The target was a DUF413 domain-containing protein from Psittacicella.

Target sequence: MQTQSGFIQEKKYFDDKNYPHGFSRSGDYTIKEAEALENYGSRLTRLANGTVEPENEVEKHFVAVVADQSIEDKTFIEKTWLKYQRLITEVKRVYILADGNSAIMDDGSNLD

Starting antibody Fv, numbered sequentially along each chain: VH: QVQLQESGAELVRPGASVKLSCKASGYTFPDSAINWVKQRPGQGLEWIGNIDLDNGETNYNQKFKDKATLTVDKSSNTAYIQLSSPTSEDSAVYYCTRGENRIFYWGQGTTLTVSA VL: DIQLTQSPALMSASPGEKVTMTCSASSSVWFMYWYQQKPRSSPKPWIYLTSNLASGVPARFSGSGSGTSYSLTISSMEAEDAATYYCQQHESTPHTFGGGTKLELK

Folding the sequences together gives this model.
């Protein structure tokens, strides 16, 4: 079923590996970003992986943006999906507080 | 990155059913599909079909619908192709492929030889 | 089914020559995919979504086209580019391949 966004809406999307408590509770996303991922994340992932083929110009544009991020005319949903991909692949930073009462959090990522 | 590990070479007699595997690693996406491709010696590539690793949905090339059966084991991210009643025409290298960001990566291939 | 016809089936080029090979589709497609295959090796992704280079593909390669007419170009042939190149469409099932263009070093 094609929606107002232009993407075919599939089942609600959850990423239990990276966001076990959901997108909205992570602190990474605005309410609208979290809704876009929940509503369209399944379709976006399948388009990006090549599991399904684009069926309209909106979906075709998304597929092109996945391949070439220099494309300037990105939609809100495209930007949200790219942000999501960036955040799940980035190395976490380790923070050390100066007063000596803090714990260092280390998730196994390489440090600078 | 996406890695596809295919099962080892097989030598079978005509008519003895055979099942080849393709294990995907690197990313585990519930919505990924595995494609299967046949290449006979010295010949081009034929798309056999694909299967969704999450829900088991299949699409077949009609040419192979009565020859190949695609299945998955979701818990191990492994796709299978079973070839029924193999003949010498089924002797080929069988590849699996998987997309990531619209780039389709290939396994190393499994050589199937059906003895005449 | 969408038939893909690659031309030429066989070609040779000297180092430094520009190489262009084509892939014609029997009906319109939105994108074309290209793979490089060397003897005793699996095909490798080379160009995806018509014009994007897969990881590690030299910048001398390019892809272009739309509708029913697509091409792969090497701006300056190098010895390592000798291989067979296949195109593939994902517009409809079956996701057919072209018959291949074998490129040899002259």
């Amino acid at each position: 079923m094609q929606t107002q966004s232009g993407f075919i809406q599939e089942k609600k999307y959850f990423d239990d590996k990276n966001y076990p408590h959901g997108f909205s509770r992570s602190g990474d996303y605005t309410i609208k970003e979290a809704e876009a991922l929940e509503n369209y994340g399944s379709r976006l992932t399948r388009l990006a992986n090549g599991t399904v083929e684009p069926e309209n110009e909106v979906e075709k544009h998304f597929v092109a943006v996945v391949a070439d991020q220099s494309i300037e005319d990105k939609t809100f949903i495209e930007k949200t999906w790219l942000k999501y991909q960036r955040l799940i692949t980035e190395v976490k930073r380790v923070y050390i507080l100066a007063d000596g009462n803090s714990a260092i959090m280390d998730d196994g990522s390489n440090l600078d | 990155q996406v890695q596809l590990q295919e099962s080892g070479a097989e030598l079978v007699r005509p008519g003895a059913s055979v099942k080849l595997s393709c294990k995907a690693s690197g990313y585990t996406f519930p919505d990924s599909a595995i494609n299967w491709v046949k290449q006979r010696p010295g010949q081009g590539l034929e798309w056999i079909g694909n299967i969704d690793l999450d829900n088991g949905e299949t699409n077949y090339n009609q040419k192979f619908k009565d020859k190949a059966t695609l299945t998955v084991d979701k818990s191990s991210n492994t796709a299978y192709i079973q070839l029924s009643s193999p003949t010498s025409e089924d002797s080929a290298v069988y590849y699996c492929t998987r997309g990531e960001n619209r780039i389709f990566y290939w396994g190393q291939g499994t050589t199937l030889t059906v003895s005449a | 089914d969408i038939q893909l016809t690659q031309s030429p089936a066989l070609m040779s080029a000297s180092p430094g020559e520009k190489v262009t090979m084509t892939c014609s589709a029997s009906s319109s497609v939105w994108f074309m995919y290209w793979y490089q295959q060397k003897p005793r090796s699996s095909p490798k992704p080379w160009i995806y979504l018509t014009s994007n280079l897969a990881s590690g593909v030299p910048a001398r390669f390019s892809g272009s086209g739309s509708g029913t007419s697509y091409s792969l170009t090497i701006s300056s042939m190098e010895a390592e580019d000798a291989a067979t190149y296949y195109c593939q469409q994902h517009e409809s099932t079956p996701h057919t391949f072209g018959g291949g263009t074998k490129l040899e070093l002259k």

All structures and binding outcomes described here came from computation rather than experiment.

In the first design, light-chain Y48W greatly decreased predicted affinity. This framework tyrosine had rested against target A67, and with tryptophan no reliable complex could be modelled. The larger ring may not have fitted beside the target helix. The starting design remained the incumbent, the best so far and the basis for the next mutations.

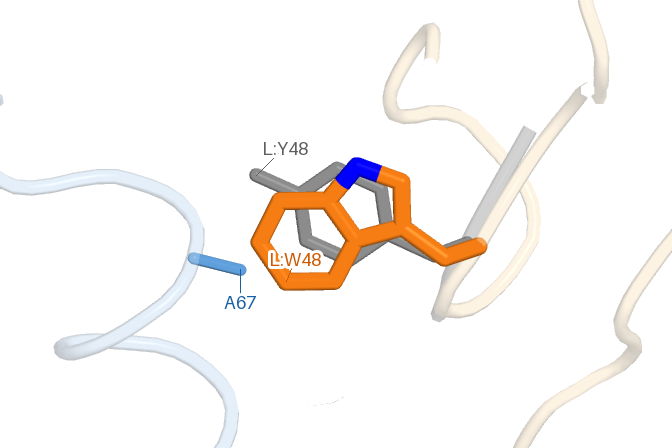
Light-chain Y48W beside target A67, with the old side chain in gray, the new one in orange and target residues in blue. Here and below, any dashes link polar atoms that lie close in one sampled model; the description keeps to bonds found in a majority of the models.

Following heavy-chain S32T with light-chain W30V and F31N, the binder was predicted to bind about as tightly as the incumbent. Heavy-chain T32 turned glancing contacts into packing against target N49 and a hydrogen bond to T51, while heavy-chain F29 reached target W81 and Q85, and heavy-chain N101 hydrogen-bonded to Q85. The smaller light-chain residues gave up target P54, E55, N56 and V63, keeping only K60. Gains and losses may have cancelled, and the mutations were not kept.

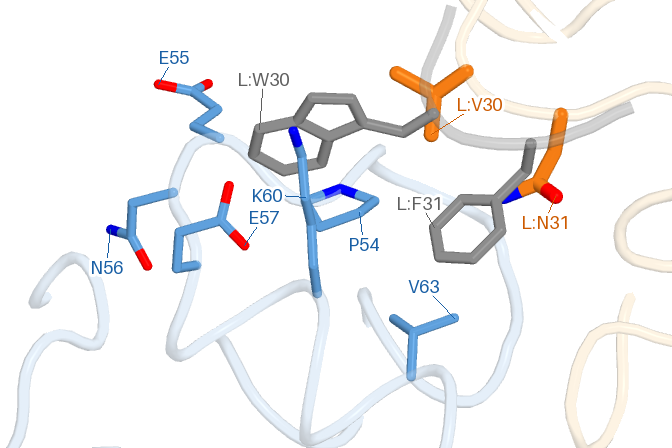
Light-chain W30V and F31N with target P54, E55, N56, E57, K60 and V63.

In the heavy-chain D31Y variant, modelled recognition of the target was improved over the incumbent. This CDR-H1 aspartate had formed a salt bridge with target K11 and a hydrogen bond to S42. Tyrosine instead lay against target Y13, S42, T45 and R46, keeping the backbone hydrogen bond to T51 and adding one to N49. Broad aromatic packing apparently suited this patch better than a short, charged side chain. The design became the incumbent.

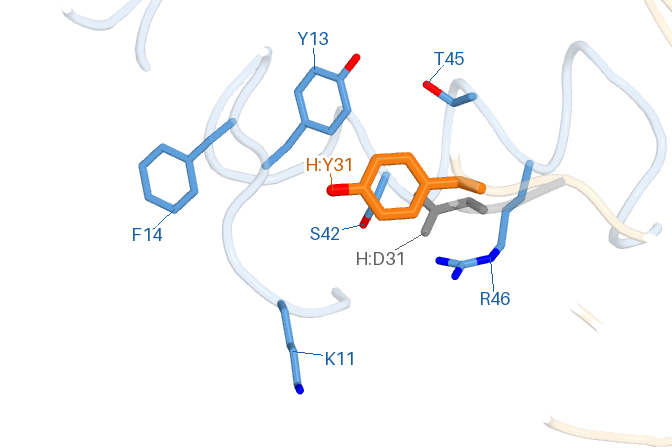
Heavy-chain D31Y with target K11, Y13, F14, S42, T45 and R46.

The binder with heavy-chain G99R and light-chain F31Q was expected to bind far less avidly than the incumbent. Heavy-chain G99 had grazed target N49, and light-chain F31 had covered target K60 and V63. The variant had no dependable pose and was dropped. Arginine may have crowded a space suited to glycine, but its effect could not be separated from the loss of the aromatic ring.

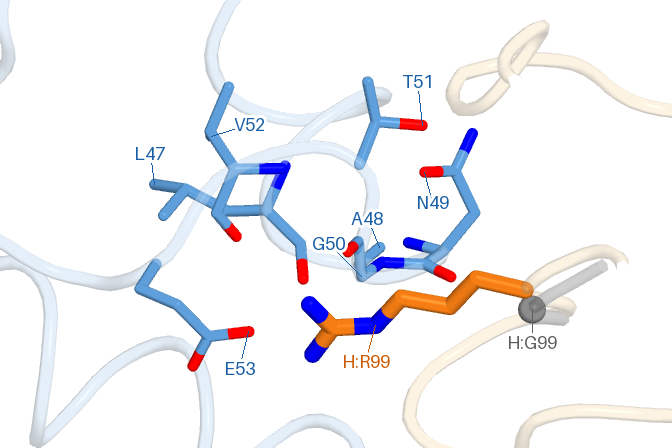
Heavy-chain G99R, laid onto the earlier design's pose, with target L47 through E53.

Together, heavy-chain P30A and N55D left predicted affinity essentially unaltered. The proline had only brushed target T45 and N49, and the asparagine target R46. Neither replacement made a lasting contact, suggesting that these marginal interactions mattered little. The incumbent stood.

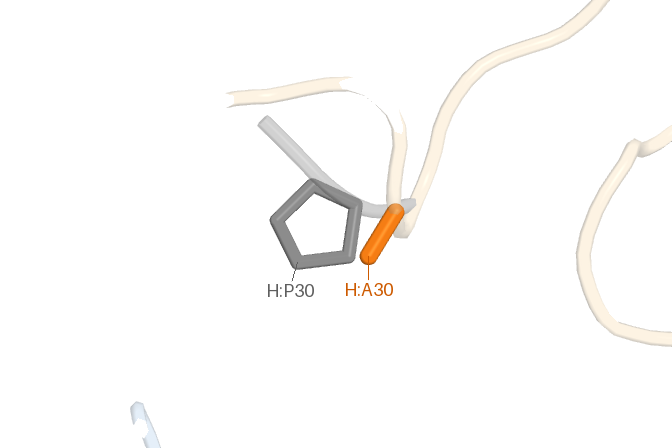
Heavy-chain P30A, with no target residue close enough to be drawn.

Following heavy-chain R102F, the binder was predicted to bind far less tightly. This CDR-H3 arginine had hydrogen-bonded to the backbone of target L47, A48 and V52, formed a salt bridge with E53, and lain against A48, G50 and V63. Phenylalanine is bulky and offers neither a charge nor side-chain hydrogen-bond donors, which may explain why no credible complex emerged. The mutation was discarded.

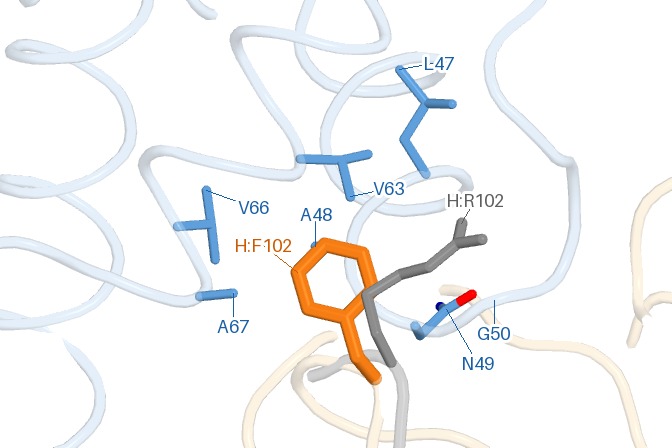
Heavy-chain R102F with target L47 through G50, V63, V66 and A67.

In the variant with heavy-chain Y27I and E57K, computed recognition was better than in the incumbent. The tyrosine had contacted target K17, whereas the isoleucine had no steady partner, and heavy-chain position 57 had none before or after. The contacts therefore did not explain the gain. Both mutations were carried forward.

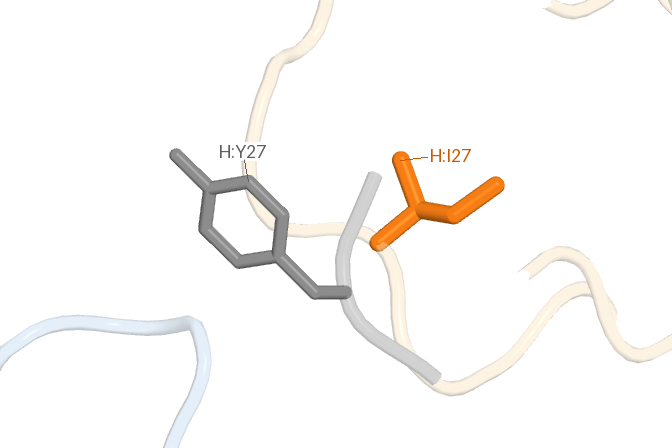
Heavy-chain Y27I, with the old binder laid onto the new pose and no target residue close enough to be drawn.

The binder with heavy-chain P30E was expected to bind about as avidly as the incumbent. The proline had no persistent contact in that design, and glutamate only skimmed target N49, consistent with a tolerant position at the rim. The design was not adopted.

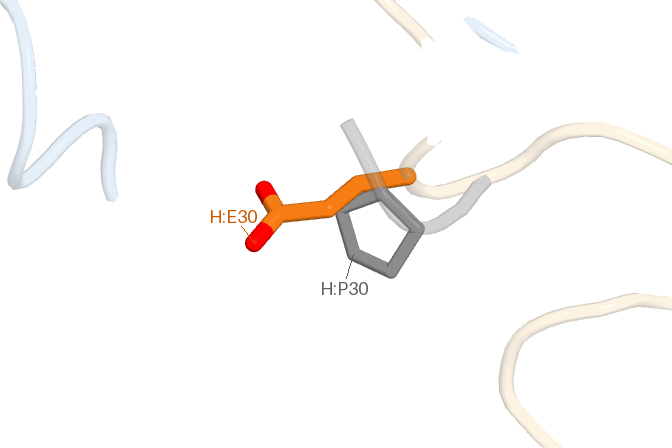
Heavy-chain P30E, with no target residue near enough to be shown.

Heavy-chain F104L combined with light-chain N52G decreased predicted affinity. The CDR-H3 phenylalanine had rested on target G50, and the CDR-L2 asparagine had grazed target A67; neither replacement held its contact. Glycine leaves backbone exposed for a flat ring to cover, so losing the phenylalanine over target G50 was a plausible cause, though it was not isolated. The incumbent was retained.

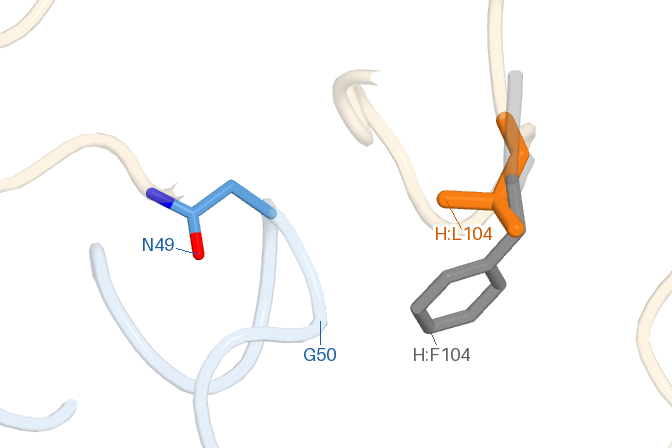
Heavy-chain F104L with target N49 and G50.

Following heavy-chain N55Q and light-chain L49F, the binder was predicted to bind far less tightly. Heavy-chain position 55 stayed in faint contact with target R46. Light-chain F49 kept the leucine's contact with target V63 and added A67, whose backbone gained a hydrogen bond from light-chain N52. However, light-chain W30 lost target P54 and N56, and light-chain F31 lost target K60. The bulkier residue may have shifted the light chain at the expense of CDR-L1, although neither mutation was tested alone. Neither was kept.

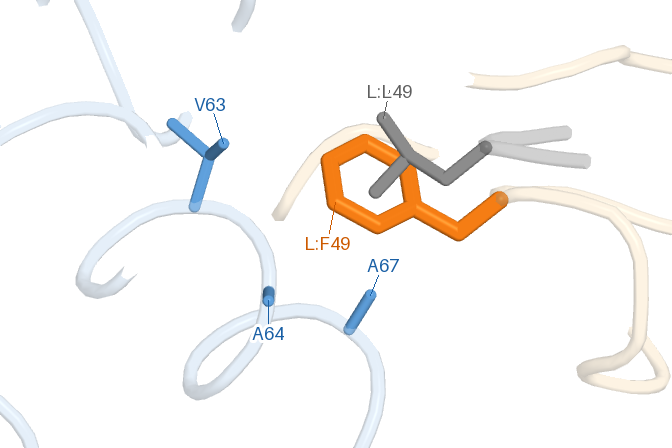
Light-chain L49F with target V63, A64 and A67.

In the variant with heavy-chain N55V and R102H and light-chain L49Y, modelled recognition was far poorer than in the incumbent. No convincing complex was obtained, and the design was dropped. Histidine is shorter than arginine and mostly uncharged, so it probably could not bridge the target backbone and E53, while tyrosine may have crowded target V63. The three effects could not be separated.

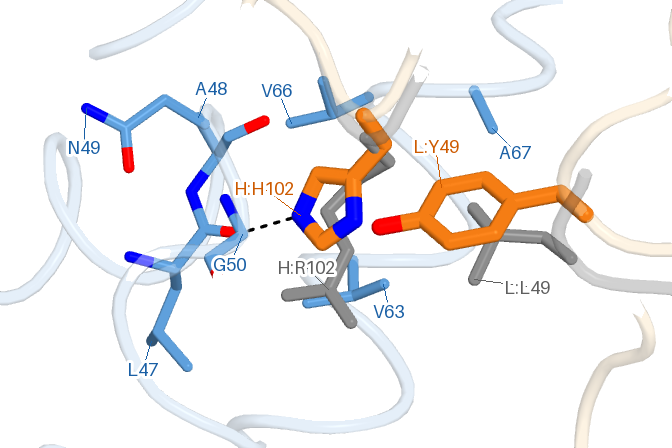
Heavy-chain R102H and light-chain L49Y with target L47 through G50, V63, V66 and A67.

The binder with heavy-chain P30E and A33L and light-chain E91R was expected to bind more avidly than the incumbent. Heavy-chain L33 still lay against target T51, without the alanine's backbone hydrogen bond. Heavy-chain E30 only brushed target T45, and light-chain R91 had no lasting partner. Elsewhere, light-chain W30 gained a hydrogen bond to the backbone of target P54, light-chain F31 reached target A64, and heavy-chain Y31 settled onto target T51 while losing Y13 and its bond to N49. Heavy-chain D52 lost its salt bridge with target R46. A small resettling of the interface may have produced the gain, which could not be assigned to one mutation, although P30E alone had been neutral. All three were carried forward.

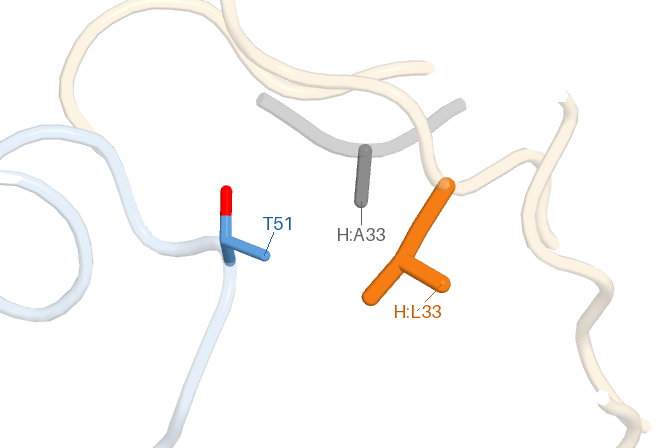
Heavy-chain A33L with target T51.

The light-chain F31Y mutation lowered computed affinity. Phenylalanine had covered target K60, V63 and A64, whereas tyrosine moved to P54, and neighbouring light-chain W30 lost its hydrogen bond to that proline and its contact with target N56. Heavy-chain Y31 traded its packing on target T51 for Y13 and backbone hydrogen bonds to N49 and T51. The added hydroxyl was probably ill suited to this largely nonpolar patch of helix. The incumbent stood.

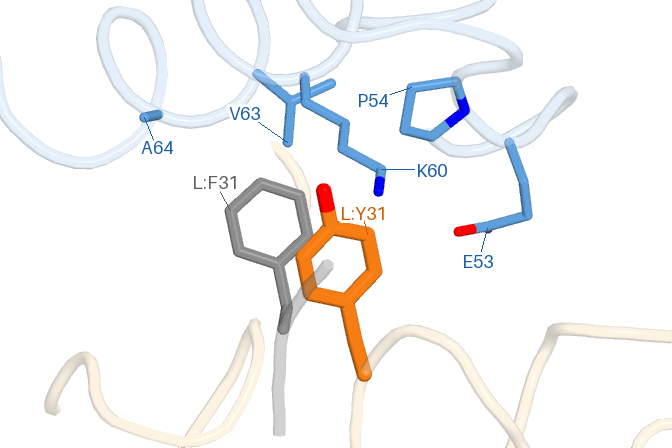
Light-chain F31Y with target E53, P54, K60, V63 and A64.

Following heavy-chain L33Y and R102G with light-chain L49W, the binder was predicted to bind about as tightly as the incumbent, but in a different pose. Heavy-chain Y33 met target E72, and heavy-chain G102 formed a backbone hydrogen bond with target D73. Light-chain W49 lay against target V58, H61 and T75 and hydrogen-bonded to H61 and D73. These new contacts apparently made up for the lost arginine network, so the result did not show that the original pose could do without it. The design was not adopted.

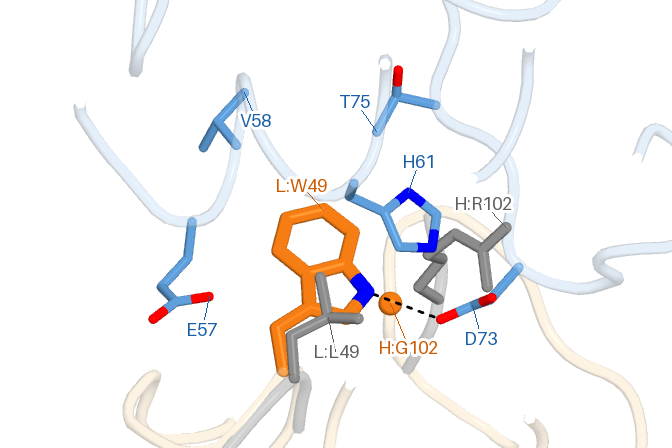
Heavy-chain R102G and light-chain L49W, with the old binder laid onto the new pose, beside target E57, V58, H61, D73 and T75.

In the variant with heavy-chain L33E and light-chain L49G and N52S, computed recognition was far poorer than in the incumbent. Heavy-chain E33 still touched target T51, and light-chain S52 skimmed target A67, but light-chain G49 lost target V63 and light-chain F31 lost target A64. New backbone hydrogen bonds from heavy-chain Y31 and R102 did not compensate. Uncovering the hydrophobic helix face and placing a charge against target T51 may both have contributed. The mutations were discarded.

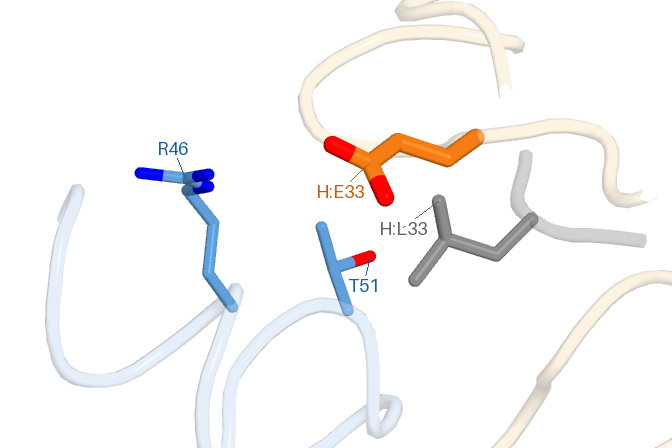
Heavy-chain L33E with target R46 and T51.

The best design overall was the twelfth, carrying heavy-chain Y27I, P30E, D31Y, A33L and E57K and light-chain E91R. It was predicted to bind far better than the starting design, with moderate confidence in the modelled interface.

Final sequence: VH: QVQLQESGAELVRPGASVKLSCKASGITFEYSLINWVKQRPGQGLEWIGNIDLDNGKTNYNQKFKDKATLTVDKSSNTAYIQLSSPTSEDSAVYYCTRGENRIFYWGQGTTLTVSA VL: DIQLTQSPALMSASPGEKVTMTCSASSSVWFMYWYQQKPRSSPKPWIYLTSNLASGVPARFSGSGSGTSYSLTISSMEAEDAATYYCQQHRSTPHTFGGGTKLELK

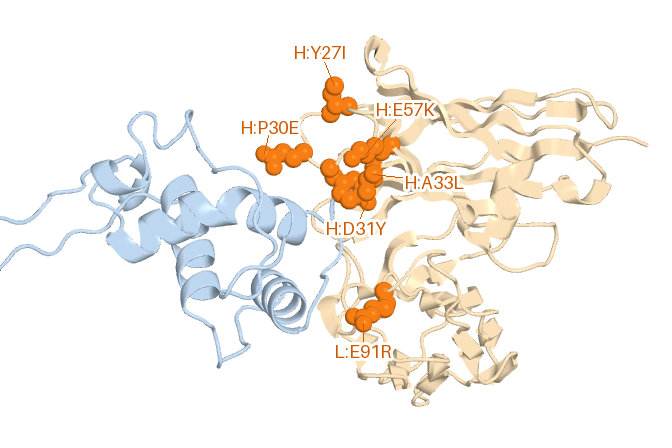
The whole final complex, with the target in pale blue, the binder in pale orange and side chains that differ from the start as orange spheres.

At this site, the predictions favored an arginine at heavy-chain 102, hydrogen-bonding to the backbone of target L47 and V52 and pairing with E53, which light-chain H90 also contacted. They preferred tyrosine to aspartate at heavy-chain 31, and accepted nonpolar alanine or leucine at heavy-chain 33 against target T51. In the light chain, they favored W30 along target P54, N56, E57 and K60, with F31 and a medium-sized L49 covering the helix around target V63, although smaller residues at light-chain 30 and 31 were tolerated alongside heavy-chain S32T. Heavy-chain 30 was permissive.

The clearest changes to avoid, each predicted to weaken binding on its own, were phenylalanine at heavy-chain 102, tryptophan at light-chain 48 and tyrosine at light-chain 31. Less certainly, since the evidence came from combined mutations, the predictions for this pose also disfavored a large residue at heavy-chain 99, loss of the ring at heavy-chain 104, an acidic residue at heavy-chain 33, and either glycine or an aromatic ring at light-chain 49.